Mutations in a minibinder against a gammaproteobacterial acetyltransferase

The target was an acetyltransferase from Gammaproteobacteria.

Target sequence: MLLVDAIYRTVLVAQQISAIGLFVDPMTPEVIPFYQQYDFLPTEQGDPSCLEMWLPIKTCIEVTNTLL

Starting binder, 93 residues: NNSSSKNLSKKEREKLKKLIDAVFILFDLYAAIILSQFPSKKERKKFREEKKDEIKEFREYVIETLEDAAENGESLEEAIDELEKEWIKILLN

Backbone model:
């Protein structure tokens, strides 16, 4: 419950500050499944040292519209 | 052993691991506000590389701090508040 609220608040902020989307850099691989559950995608494939993920701006807008 | 210190049960360790993961996700999201202002992948990598050693040390500090608090019966909320302050300093420095 608390993490869902944090995701939604972060998406709202990202919409106002980014033209591309919300980028997250997971501190550990263990939390990657959480981001995948919320439709975050890897920004790069084939580099195991790169954990960066993102939620494209169109998806951020859709999430925001669902809150209504 | 010490009367106030004790080993955690298996269930308590499992709950603590989930809490630590949740704390990492929350801290990831704080950093994401900064990262999302860099539309260039090169700029995001530069930010990551500049803070790489501090973030690595902070990650271990989070785990150690929360494990110690749980084992000593101290407030996890207070520990998380202090960790949040330290994380913000790292991000803004």
């Amino acid at each position: 419950m608390l993490l869902v609220d944090a995701i939604y608040r972060t998406v709202l902020v990202a919409q106002q500050i980014s033209a591309i989307g919300l980028f997250v850099d997971p501190m550990t691989p263990e939390v990657i499944p959480f981001y995948q559950q919320y439709d975050f995608l890897p920004t790069e494939q084939g580099d195991p040292s790169c954990l960066e993920m993102w939620l494209p701006i169109k998806t951020c807008i859709e999430v925001t519209n669902t809150l209504l | 052993n010490n009367s106030s210190s004790k080993n955690l049960s298996k269930k308590e360790r499992e709950k603590l691991k989930k809490l630590i993961d949740a704390v990492f996700i929350l801290f990831d999201l704080y950093a994401a506000i900064i990262l999302s202002q860099f539309p260039s992948k090169k700029e995001r990598k530069k930010f990551r590389e500049e803070k790489k050693d501090e973030i690595k040390e902070f990650r271990e500090y989070v785990i150690e701090t929360l494990e110690d608090a749980a084992e000593n019966g101290e407030s996890l909320e207070e520990a998380i508040d202090e960790l949040e302050k330290e994380w913000i300093k790292i991000l803004l420095n």

All structures and outcomes described here were computed, and remain predictions that no experiment has verified.

The first mutant, L29F/Q37N, altered two residues in the binder's first helix. L29 lay against target A6, I7 and T10, and Q37 against target I17. The mutant was predicted to bind far less strongly than the starting design and could not be placed reliably on the target. The phenyl ring may have been too bulky, although the shortening at position 37 could also have contributed.

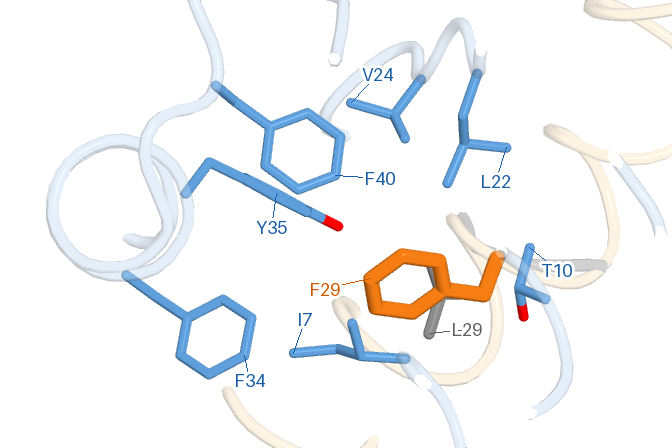
L29F among target I7, T10, F34 and Y35, with the old side chain in gray, the new one in orange and target residues in blue. Only one of the repeated predictions is pictured each time, with dashes for its possible hydrogen bonds; a bond that most other predictions lack is treated as absent in the text.

F24W enlarged the binder's aromatic ring that rested on target M27 and T28. With this swap alone, the binder ended up much weaker in the prediction. Its position on the target became uncertain, leaving no contacts to explain the loss.

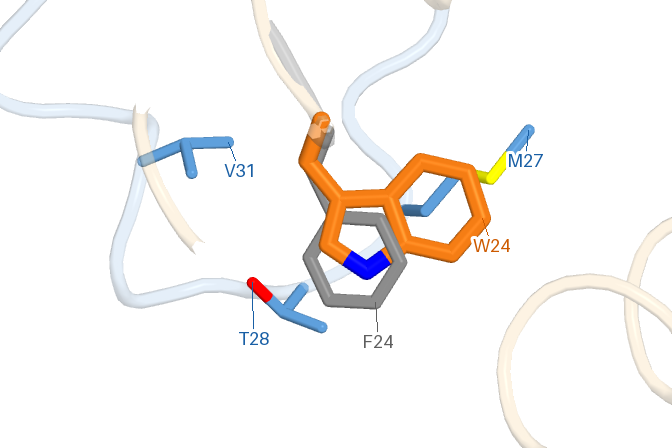
F24W beside target M27, T28 and V31.

L29I/R44K changed the leucine facing target A6, I7 and T10, and a second-helix arginine that touched target F23 and formed a salt bridge with target E52. Modelled binding was badly hurt, and no dependable complex emerged. Both mutations preserved chemical character, suggesting that shape or reach mattered at one site or both.

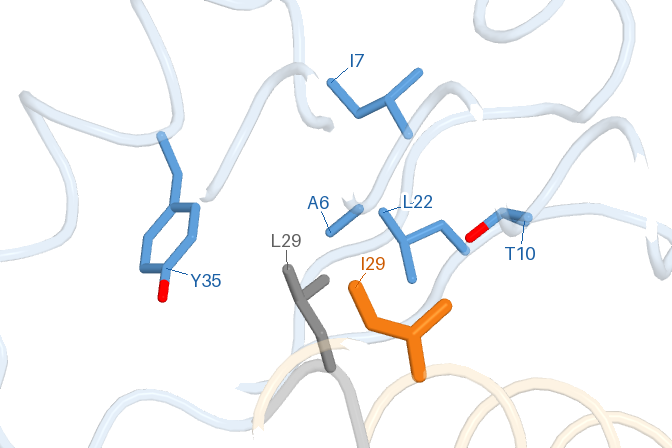
L29I with target A6, I7, T10, L22 and Y35.

F24L removed the aromatic ring over target M27 and T28. In terms of predicted binding, it was a step backward. Leucine kept M27 but lost T28. Binder D28 gained contact with target M27 but lost its packing against target V24 and Y35, and binder D21 left target V31. The smaller side chain probably covered this patch less well.

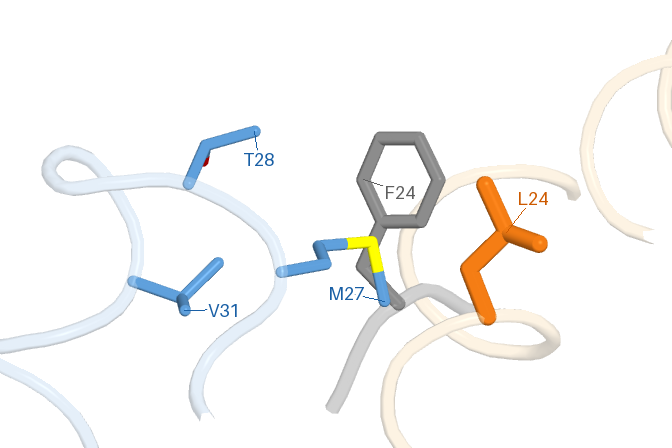
F24L near target M27, T28 and V31.

D21I/A22F/I25M/L29M altered a stretch of the first helix. D21 touched target V31 near the like-charged E30, A22 touched target L3, I25 sat among target L3, V31, F34 and Y35, and L29 met target A6, I7 and T10. The modelled interface was much less stable and had no well-defined arrangement. The new residues were all hydrophobic, so that property alone was apparently insufficient.

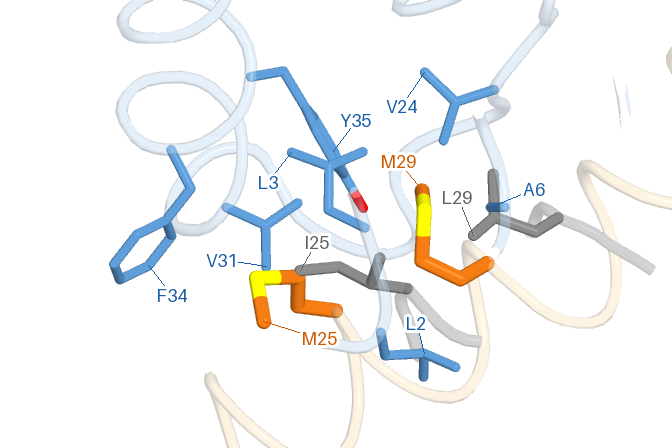
L29M and I25M with target residues including L3, A6, V31, F34 and Y35.

I80P/E86V changed two residues in the binder's third helix, neither in steady contact with the target. The pair was predicted to benefit binding, and the mutant became the working design. The new residues also stayed clear of the target, but binder D21 no longer lay close to target E30. Reduced repulsion may have helped, perhaps through a shift in the binder's helices, since proline tends to disturb them. Neither mutation could be credited separately.

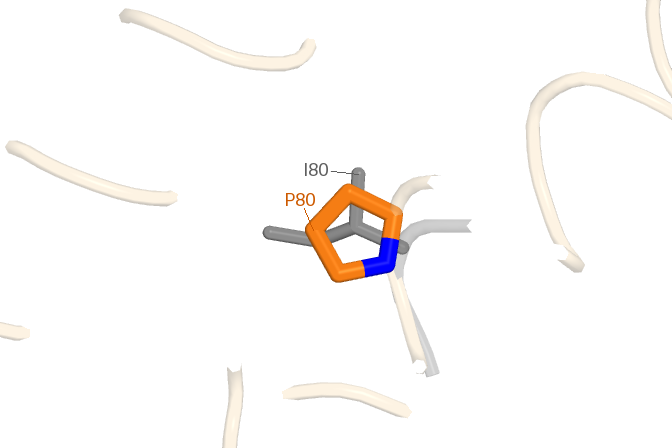
I80P, with no target residue near enough to be drawn.

A32V enlarged the binder alanine lying against target V24. This mutant was predicted to bind far less strongly than the working design, and no trustworthy placement was found. As the only change, it suggested that the site had little room for a branched side chain.

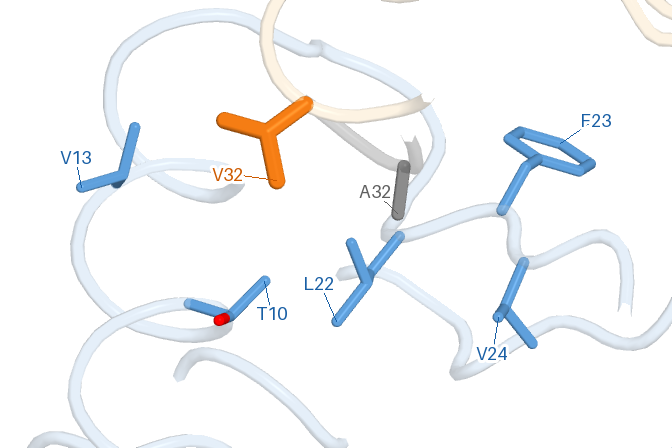
A32V laid onto the earlier design's pose, with target T10, V13, L22, F23 and V24.

A22L/I33V enlarged the residue touching target L3 and shortened the one then touching target T10 and V13. With these swaps, the binder came out weaker in the model. L22 of the binder still met L3, whereas V33 kept V13 but lost T10. The lost packing offered a possible explanation, though the leucine may have shared responsibility.

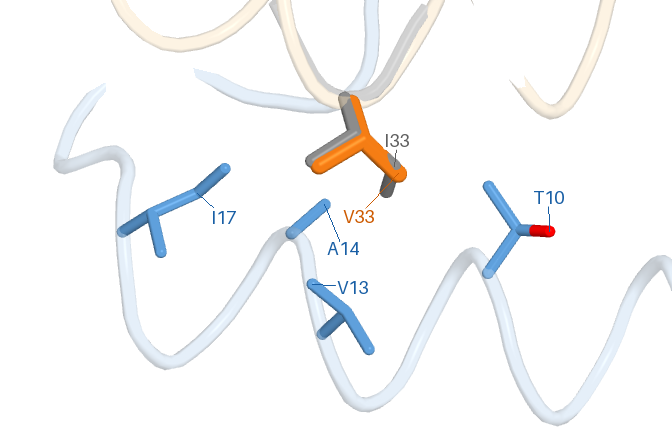
I33V beside target T10, V13, A14 and I17.

The next mutant was A22S/F24W/P39K/R59K. Beforehand, A22 touched target L3, F24 target M27 and T28, the loop residue P39 target I20, and R59, in the second helix, target T28. Together the mutations helped predicted binding, and all were carried into the working design.

Binder S22 retained L3, W24 extended its coverage to target V31, and K59 lay against M27 and hydrogen bonded to its backbone. K39 made no steady contact. Elsewhere, binder R48 gained packing against target E52, but binder L35 left target D25, binder S36 lost its backbone hydrogen bond to target S18, and D21 again approached target E30. The added interactions around M27 plausibly outweighed these costs. Since F24W alone had fared badly in the starting design, any value of tryptophan apparently depended on its surroundings.

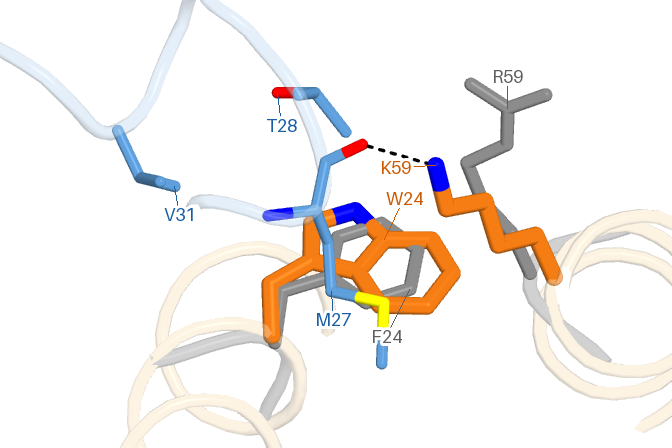
F24W and R59K around target M27, T28 and V31.

W24L/L29I/Q37G/R48K replaced the binder's contacts with target M27, T28 and V31 (W24), A6, I7 and T10 (L29), and I17 (Q37), as well as the arginine salt-bridged to target D25 and E52. For predicted binding, this was a large step backward. Binder L24 and G37 only grazed their partners, and I29 moved to target L2 and L3. Binder I25 lost target L3 and Y35, and S22 lost L3. K48 kept both salt bridges, so displacement of the first helix seemed the likelier cause.

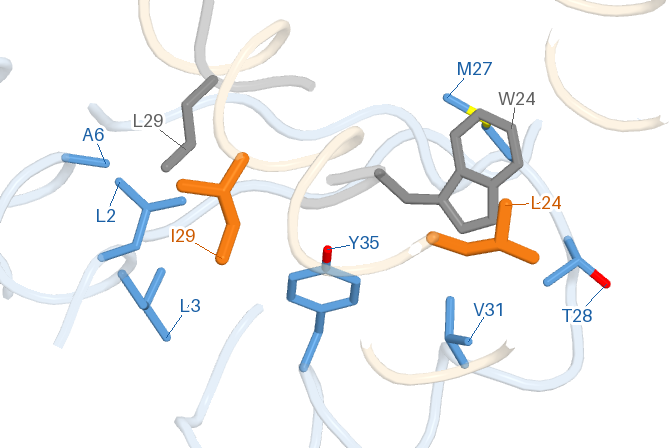
L29I and W24L with target residues including L2, L3, A6, M27, T28 and V31.

W24M/F27T/L29D/A32N changed the tryptophan over target M27, T28 and V31, a phenylalanine that brushed target M27, the leucine at target A6, I7 and T10, and the alanine at target V24. The computed interface was much less stable, with no settled position for the binder. Burying aspartate and asparagine against largely nonpolar surfaces would probably be costly, because both would have to shed water.

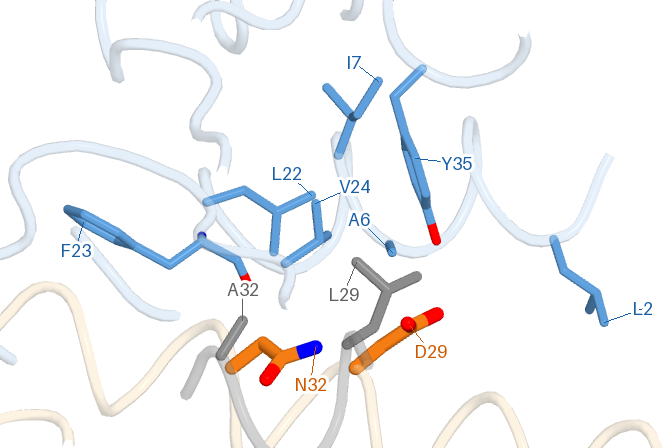
L29D and A32N with target residues including A6, I7, V24 and Y35.

D21I/D28R/L29Q/A32R included the aspartate, D28, that touched target P26 and hydrogen bonded to target Y35 and the M27 backbone. D21 lay by target E30 and V31, L29 by target A6, I7 and T10, and A32 by target V24. The set was predicted to be highly detrimental to binding and gave no credible complex. Arginine could not accept hydrogen bonds as D28 presumably did, and was probably too large for position 32.

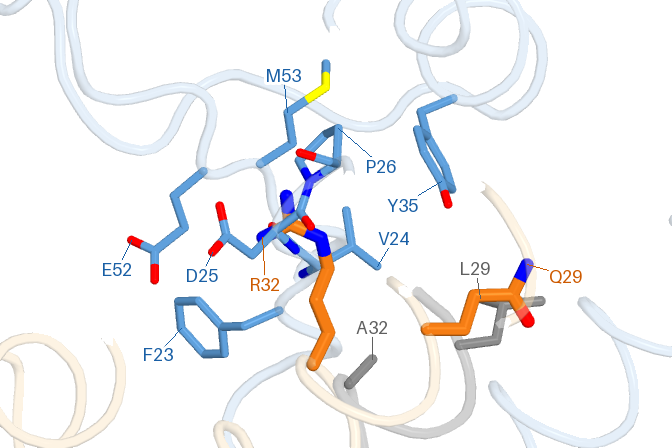
L29Q and A32R laid onto the earlier design's pose, with target residues including F23, V24, D25, P26 and Y35.

D21K/W24L/L29I/L35E reversed the charge near target E30, changed the side chains over target M27, T28 and V31 and over A6, I7 and T10, and replaced a leucine that skimmed target F23 and D25. The mutant was expected to bind far less strongly than the working design, and its placement was unresolved. Any attraction of lysine to E30 may have been outweighed by poorer packing, or by repulsion between the new glutamate and target D25.

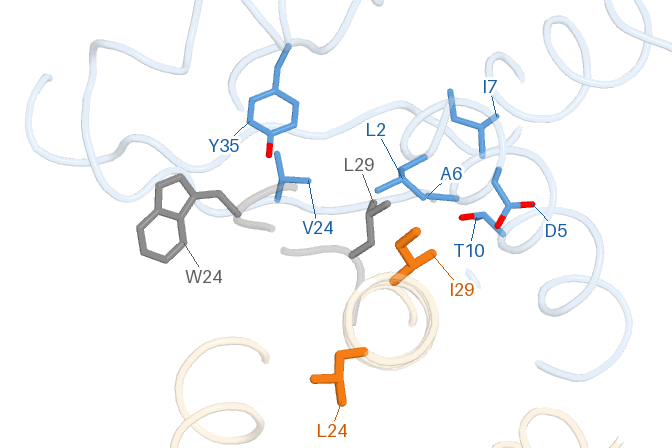
L29I and W24L with target residues including A6, I7, T10, V24 and Y35.

W24F/E77S restored phenylalanine in place of the tryptophan covering target M27, T28 and V31, and changed a loop residue with no steady target contact. The resulting binder was predicted to bind about as well as the working design, which was retained. F24 lost V31, but binder D28 regained target V24 and binder S36 its hydrogen bond to target S18. These changes may have balanced, suggesting that either ring could serve here.

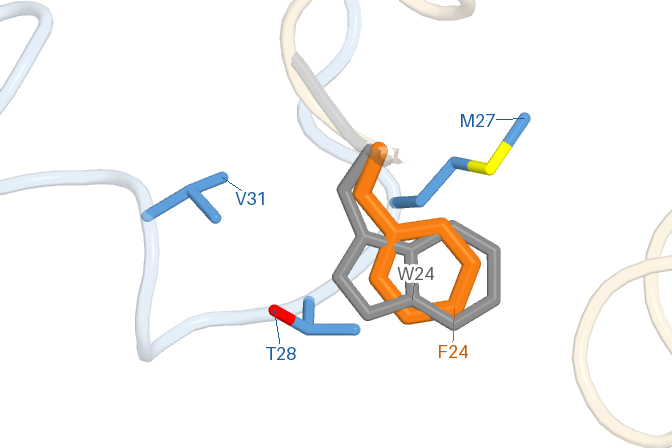
W24F beside target M27, T28 and V31.

Y30A removed a first-helix tyrosine that had no steady contact with the target. It helped computed binding and was carried forward. Alanine made no steady contact either, but binder L35 returned to target D25 and the hydrogen bond from binder S36 to target S18 formed again, while binder F58 left target M27. The effect was presumably indirect, with the smaller residue letting the helix settle differently.

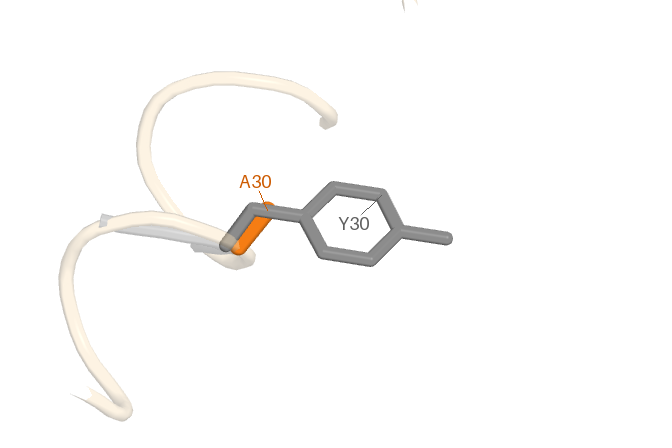
Y30A, with no target residue close enough to be shown.

D21I/I25T/L29I/N93S changed the aspartate by target E30 and V31, the isoleucine among target L3, V31, F34 and Y35, the leucine at target A6, I7 and T10, and the last residue, which lacked steady contacts. Predicted binding fell far behind the working design, and the binder could not be positioned with confidence. Threonine likely suited the hydrophobic cluster poorly, although L29I had also featured in other large losses.

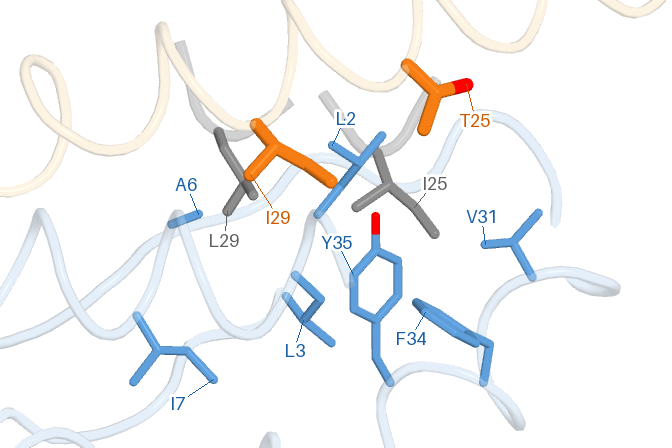
L29I and I25T with target residues including L3, A6, I7, V31, F34 and Y35.

In S22T/L35I/S36E/R44F, the original residues were S22 at target L3, L35 at target D25, S36 hydrogen bonded to target S18 and the F23 backbone, and R44 at target F23 and E52. The modelled interface was far less stable and had no reliable geometry. Phenylalanine could not keep the E52 salt bridge, and glutamate was probably a poor substitute for the small serine against the target's strand.

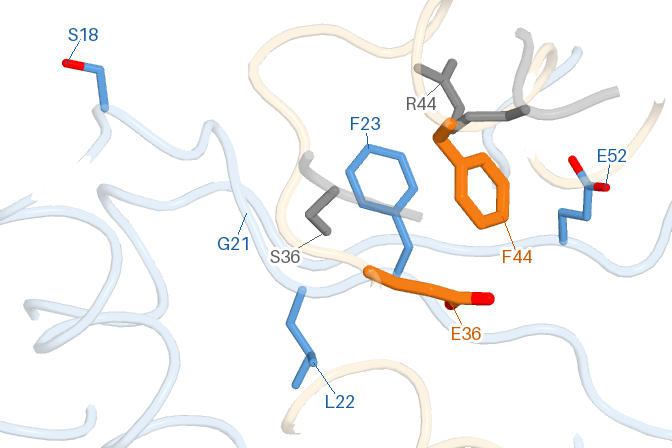
R44F and S36E with target S18, G21, L22, F23 and E52.

The best design was therefore the one obtained with Y30A, carrying A22S/F24W/Y30A/P39K/R59K/I80P/E86V. It was predicted to bind far better than the starting design, with a confidently modelled interface.

Final sequence: NNSSSKNLSKKEREKLKKLIDSVWILFDLAAAIILSQFKSKKERKKFREEKKDEIKEFKEYVIETLEDAAENGESLEEAPDELEKVWIKILLN

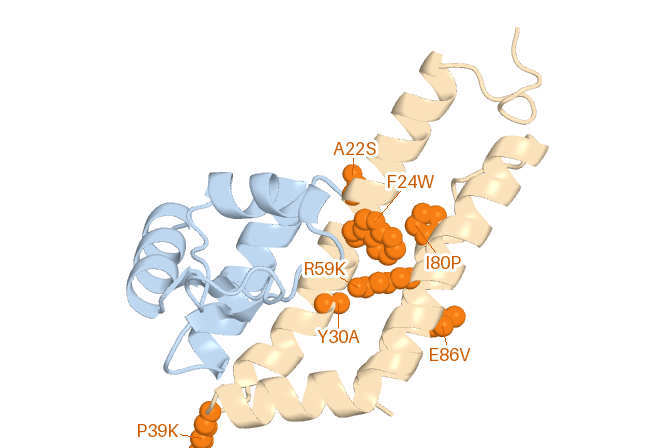
The whole final complex, with the target in pale blue, the binder in pale orange and side chains that differ from the start as orange spheres.

Overall, the predictions favored a closely fitted, mostly hydrophobic face on the binder's first helix. I25 lay among target L3, V31, F34 and Y35, L29 against target A6, I7 and T10, and I33 against target V13. Every mutant that replaced L29 fared far worse, although none changed it alone. Position 32 favored alanine against target V24, where even valine was poorly tolerated. Position 24 favored an aromatic ring over target M27 and T28, with tryptophan suitable only in the later background.

The favored designs also kept their polar anchors, though none was tested singly: D28 bonded to target Y35 and the M27 backbone, S36 to target S18 and F23, and K59 to the M27 backbone. Binder K17, K41, R44 and R48 offered positive charge to target E30, E44, E52 and D25. The predictions argued against added bulk or charge at positions 29 and 32 and against leucine at 24, while showing that residues away from the interface, such as position 30, could improve the modelled fit.